# Minibinder designs against the HTH-type transcriptional regulator Xre

Target, Xre from Bacillaceae: MSILAKRMRHIREIKGHSQTKVAHALGISNVQLSRYESSERKPDPDFIKNIADFYEVSTDYLLGIIDTYTHQHSDEIDKVLNDPELGLWFKDIKDSAPERQEELRQFWEFIKMKEKNRKPEDKQK

Starting binder: SNPDDEEDERLFRKLIRLMKKLIRLLKEKRRTGDDEESERLVREIWETYNEMMRVIRRLMRRQ

A model of the two together, with the target as the first chain:
Amino acid sequence: MSILAKRMRHIREIKGHSQTKVAHALGISNVQLSRYESSERKPDPDFIKNIADFYEVSTDYLLGIIDTYTHQHSDEIDKVLNDPELGLWFKDIKDSAPERQEELRQFWEFIKMKEKNRKPEDKQK
Amino acid sequence: SNPDDEEDERLFRKLIRLMKKLIRLLKEKRRTGDDEESERLVREIWETYNEMMRVIRRLMRRQ
Repeated sequence: MSILAKRMRHIREIKGHSQTKVAHALGISNVQLSRYESSERKPDPDFIKNIADFYEVSTDYLLGIIDTYTHQHSDEIDKVLNDPELGLWFKDIKDSAPERQEELRQFWEFIKMKEKNRKPEDKQK
Repeated sequence: SNPDDEEDERLFRKLIRLMKKLIRLLKEKRRTGDDEESERLVREIWETYNEMMRVIRRLMRRQ
């Protein structure tokens, strides 16, 4: 059984979803999902991306390239960073506290590292 | 299990918690009109920021 099939089944069971519910959400038949989860059929690469987006995990996790939940933490940090209150405050620090500029540089390097690892398509900009 | 992965996980959760706290404090500071409460919030904001930077530097050093 492929790693992809095992991880699809595993994450569905952790989230408490039936095959019927997930198949409906992904726009495929229950039989097709069952075949993906048993390794009887391999989904194409574009559909693997849709599966990853639905479960909110990385394609790297589904394909066994990484073992861990680290990319789910990236989604949480992006949500927090998109809060306008935080953005305005960092801008004010940059403008009014020049001694903090090195710390802000370190923070932005950390964010760049997370963006690089989270969105492979964005590497083509 | 790798202890380095467990430490990175703890640090990352701490970072998220600190960022959420900072956002809450900033919103609270904007709503207050009391000078003493505002000064206390400013101190807490900077303490939270400093802790965030310590956590980020530890995470970056481990990468």

All structures and all effects of sequence changes here are computed predictions, not measurements.

## Design 1: E6I+I45A

E6I+I45A is predicted to favor binding to the target. In the binder's first helix, E6 has no steady partner, whereas I6 reaches the target's I14. In the second helix, A45 keeps the contact that I45 makes with the target's W89, using a much smaller side chain. The swaps arrive together, so neither can take the credit here. Both carry forward in what is now the current lead.

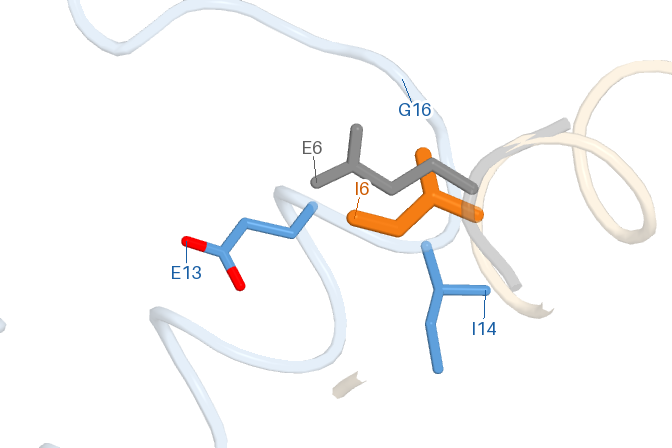
E6I near the target's E13, I14 and G16, with the old side chain gray, the new one orange and target residues blue. The close-ups each come from a single predicted structure, whose polar contacts are dashed; some don't hold up in repeat predictions, and the text doesn't count them.

## Design 2: A45G

With A45G, the modelled binder holds the target far less firmly, and no reliable pose emerges. Glycine removes the methyl group that rests against the target's W89 and also tends to destabilize helices. Either effect could explain the loss. A45 stays.

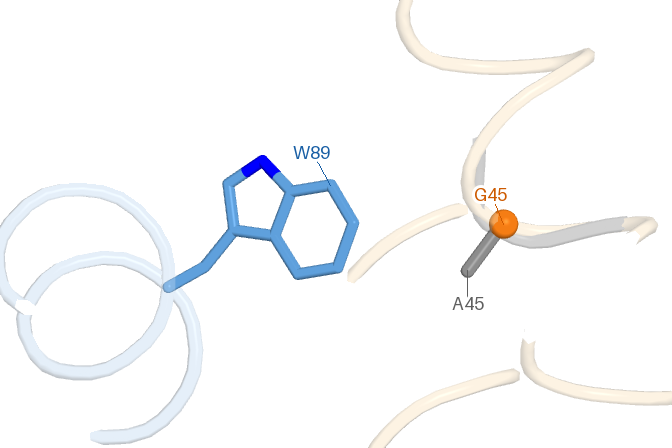
A45G beside the target's W89, with the variant overlaid on the earlier pose.

## Design 3: I16Q+Q63I

The I16Q+Q63I variant is predicted to bind much worse. In the current lead, I16 lies against the target's E76, and Q63, at the binder's tail, touches the target's M113. The variant has no dependable pose, so its contacts cannot be read. Putting a polar group in the first helix's binding face may be costly, but either swap could be responsible. Both are dropped.

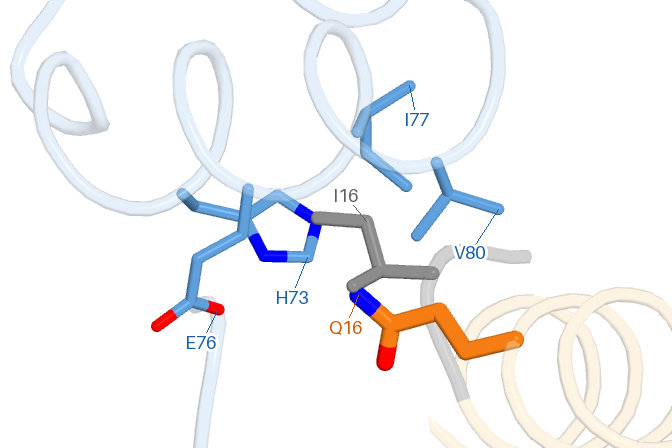
I16Q among the target's H73, E76, I77 and V80.

## Design 4: R30F

With R30F, the binder's predicted hold on the target loosens sharply, leaving its placement uncertain. R30, in the first helix, forms a salt bridge with the target's E85. An uncharged ring cannot replace that pairing, which probably accounts for the loss. R30 stays.

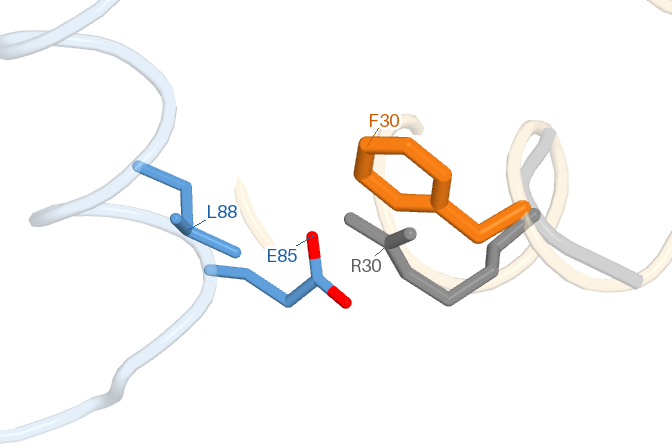
R30F near the target's E85 and L88, with the variant overlaid on the earlier pose.

## Design 5: I16Y

With I16Y, the modelled association with the target seems to deteriorate. I16 sits against the target's E76, and the tyrosine variant settles into no trustworthy pose. The long, polar-tipped ring may fit poorly where a compact aliphatic side chain lies comfortably. This swap stands alone, so it shows that position 16 is sensitive in its own right. I16 stays.

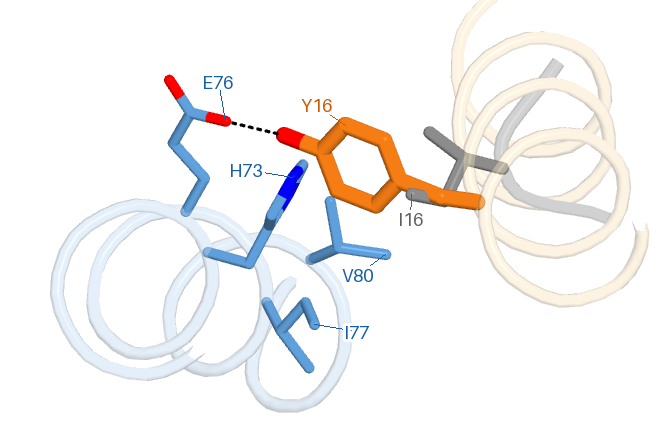
I16Y among the target's H73, E76, I77 and V80.

## Design 6: I23Y

I23Y appears to impair predicted binding severely. I23, in the first helix, nestles against the target's D83 and L86, where a loop runs into a helix. With tyrosine there is no convincing arrangement of the complex, plausibly because the ring crowds this spot. The current lead is unchanged.

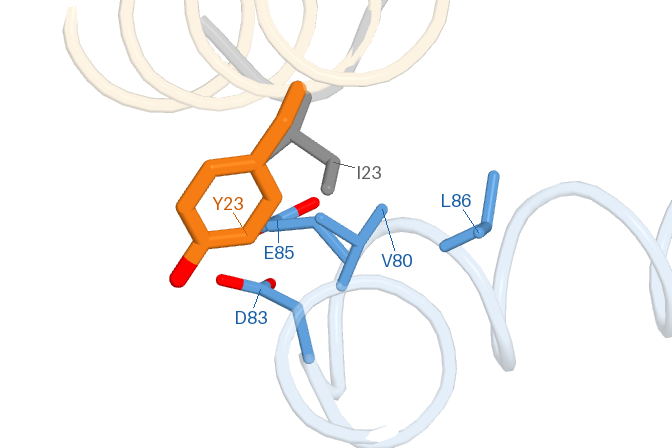
I23Y near the target's V80, D83, E85 and L86, with the variant overlaid on the earlier pose.

## Design 7: I56V

I56V, within the binding face of the second helix, is predicted to favor binding. I56 touches the target's F107 and F110, while V56 keeps only F107 in this model, and the binder's R13 picks up a contact with the target's E56. The contacts do not clearly explain the gain, though a shorter side chain may let the helix seat more easily. V56 joins the current lead.

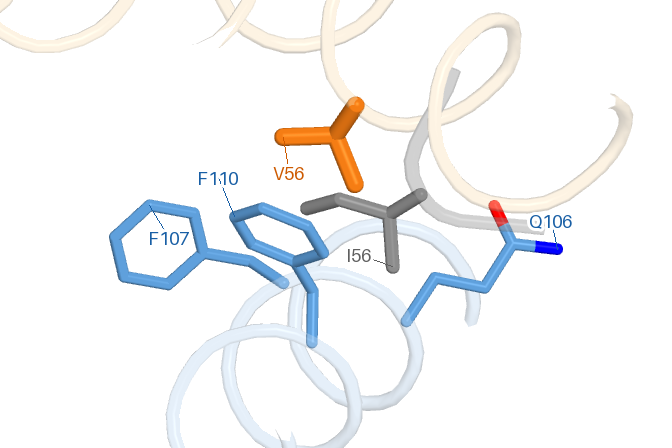
I56V beside the target's Q106, F107 and F110.

## Design 8: Y49W

With Y49W, the binder is predicted to hold the target more firmly. Y49, in the second helix, contacts the target's W89, I93 and R100 and hydrogen-bonds to E103. W49 gives up R100 but keeps the rest, including the hydrogen bond, and extends to F90, L104 and F107. The broader indole probably fills this hydrophobic pocket better while still offering a donor to E103.

Elsewhere, the binder's R57 gains a hydrogen bond to the target's Q106, while R13 loses the target's E56 and M53 loses its F107. W49 carries forward.

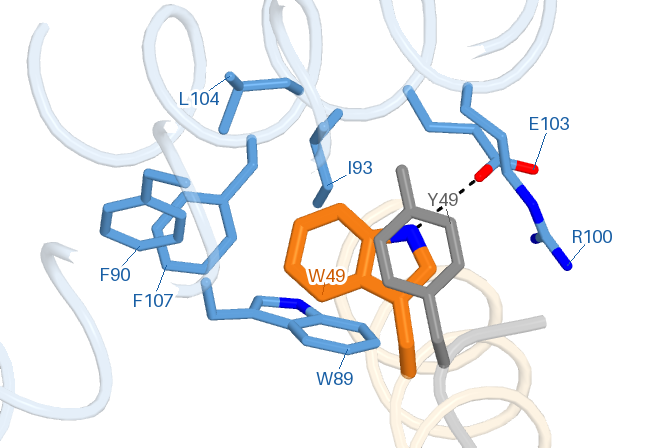
Y49W among the target's W89, F90, I93, R100, E103, L104 and F107.

## Design 9: S1Y+F12N

The S1Y+F12N variant is expected to bind worse. At the binder's N-terminus, S1 has no steady partner and Y1 only grazes the target's I3 and K6. In the first helix, F12 lies against the target's F110 and K114. N12 instead touches H73 and hydrogen-bonds to K114. The binder's M53 regains the target's F107, but its K20 loses packing against E76. Losing the aromatic contact with F110 is a plausible cause, though the swaps are not separated. Neither is kept.

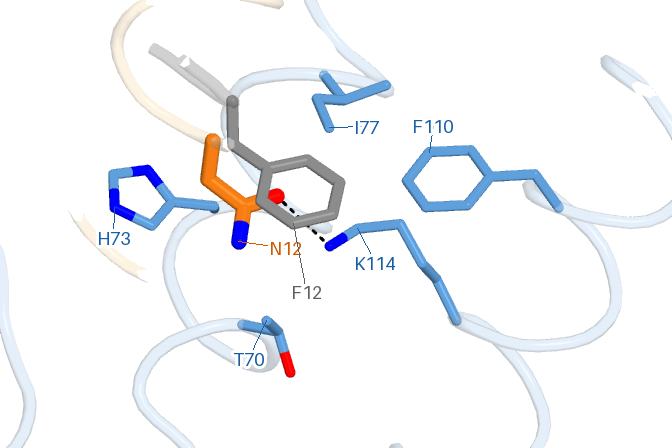
F12N near the target's T70, H73, I77, F110 and K114.

## Design 10: E9D

With E9D, the computed hold on the target is essentially unchanged. Both acids, early in the first helix, hydrogen-bond to the target's H73. D9 also touches the target's Y69, and the binder's M53 regains F107, without evident benefit. Either length of acid seems to serve, and E9 stays.

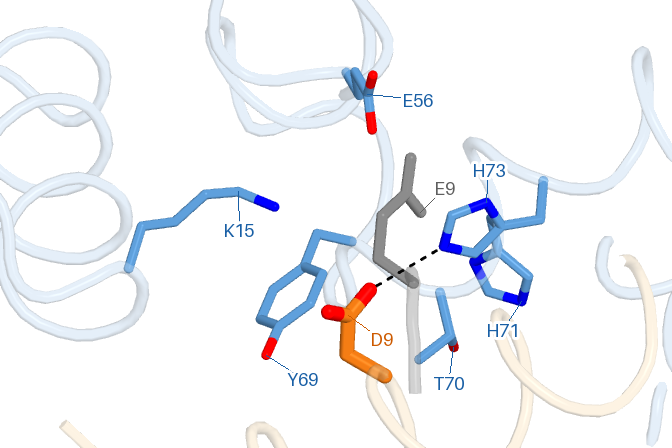
E9D near the target's Y69, T70, H71 and H73.

## Design 11: R30K

With R30K, the predicted association seems to hold. Lysine preserves the salt bridge to the target's E85 and also lies against that residue. Set beside R30F, this suggests that positive charge matters more here than arginine's particular shape. R30 stays.

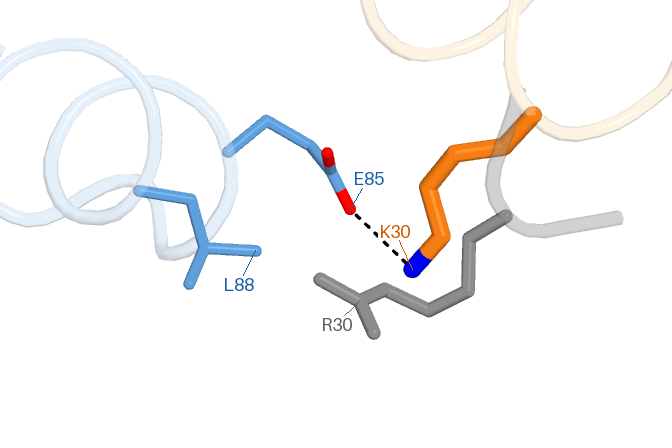
R30K near the target's E85 and L88.

## Design 12: K27R

K27R appears to have little effect on predicted binding. From the first helix, both lysine and arginine form a salt bridge with the target's D83 and rest against its E85. This acidic patch seems to accept either long, basic side chain. The current lead keeps K27.

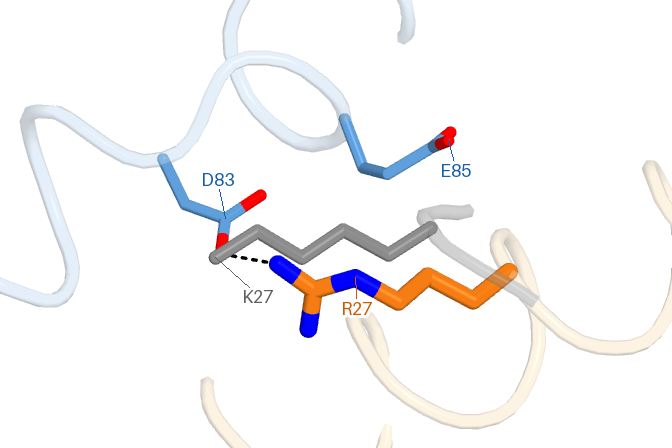
K27R beside the target's D83 and E85.

## Design 13: I16N+W49V

I16N+W49V, within the binding region, is predicted to disfavor binding strongly, and no credible pose remains. In the current lead, I16 touches the target's H73, E76 and I77, and W49 fills the pocket lined by W89, F90, I93, L104 and F107. Asparagine makes the first site polar, while valine is too small to span the second and cannot hydrogen-bond to E103. Either could be damaging, and both are dropped.

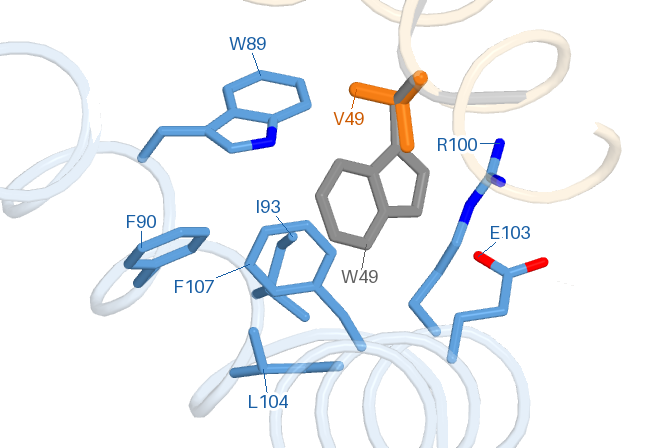
W49V among the target's W89, F90, I93, E103, L104 and F107, with the variant overlaid on the earlier pose.

## Design 14: M53I

With M53I, the modelled binder holds the target about as firmly. Methionine and isoleucine both lean on the target's E103 from the second helix, so branching seems to be tolerated here. M53 stays.

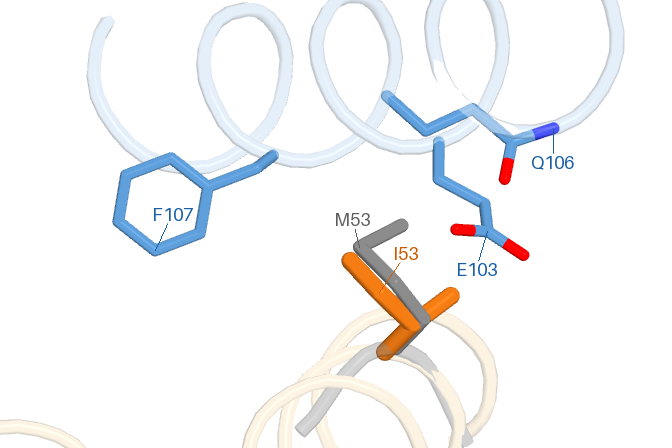
M53I beside the target's E103, Q106 and F107.

## Design 15: M19F

The M19F variant is predicted to bind worse. M19, in the first helix, fits among the target's I77, V80, L81 and F107. F19 trades I77 for L86, and the binder's neighboring K20 loses its contacts with the target's V80 and E76, including the salt bridge to E76. The rigid ring may nudge the helix away where flexible methionine adapts. M19 stays.

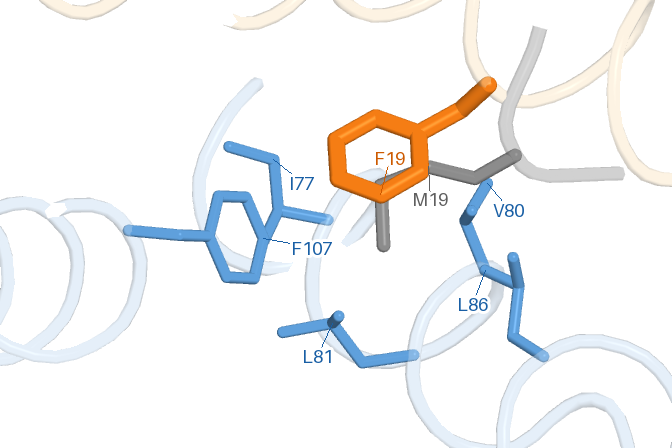
M19F among the target's I77, V80, L81, L86 and F107.

## Design 16: I6D

With I6D, the predicted hold on the target is about the same. By now I6 only brushes the target's I14, and D6 has no lasting partner. Since an acid does just as well here, the gain in design 1 may owe more to I45A, although that swap is never tested alone. I6 stays.

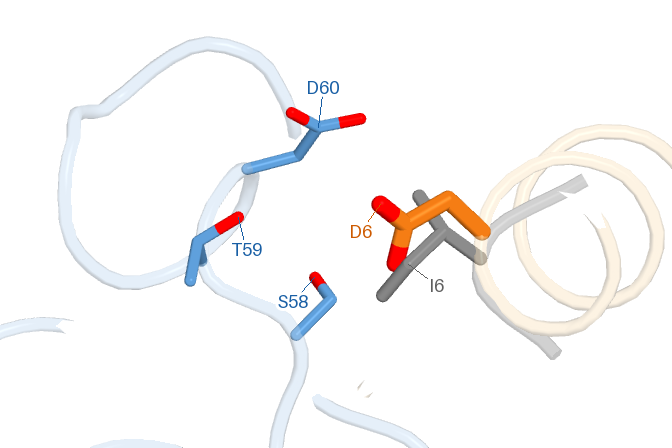
I6D with the target's S58, T59 and D60, with the old binder overlaid on the new pose.

## The best design and what the target wants

The best design is design 8, carrying E6I+I45A+Y49W+I56V. It is predicted to bind far better than the starting binder, with a confidently modelled interface.

Final binder: SNPDDIEDERLFRKLIRLMKKLIRLLKEKRRTGDDEESERLVREAWETWNEMMRVVRRLMRRQ

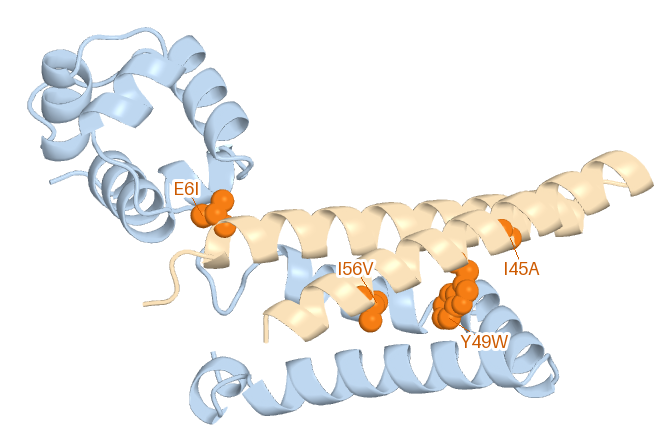
The final complex, with the target pale blue, the binder pale orange and side chains that differ from the start as orange spheres.

The predictions favor two helices presenting carefully sized hydrophobic side chains. On the second helix, tryptophan at 49 suits the target's pocket around F90, I93, L104 and F107 while donating a hydrogen bond to E103. Alanine at 45 suffices against the target's W89, and valine is preferred to isoleucine at 56, where it meets the target's F107 and F110 in the final model. On the first helix, the favored residues are isoleucine at 16 and 23, flexible methionine at 19 and probably phenylalanine at 12. The binder's L22, L26 and W46 also surround the target's W89, though they are untested.

Around this core, the predictions favor lysine or arginine at binder positions 27 and 30, facing the target's D83 and E85, and are content with either acid at 9, facing H73. Position 53 accepts methionine or isoleucine, and position 6 seems to matter little.

The predictions argue against glycine at 45, tyrosine at 16 or 23, and phenylalanine at 19 or 30. Polar residues at 12 or 16 and valine at 49 also look risky, although that evidence comes only from paired swaps.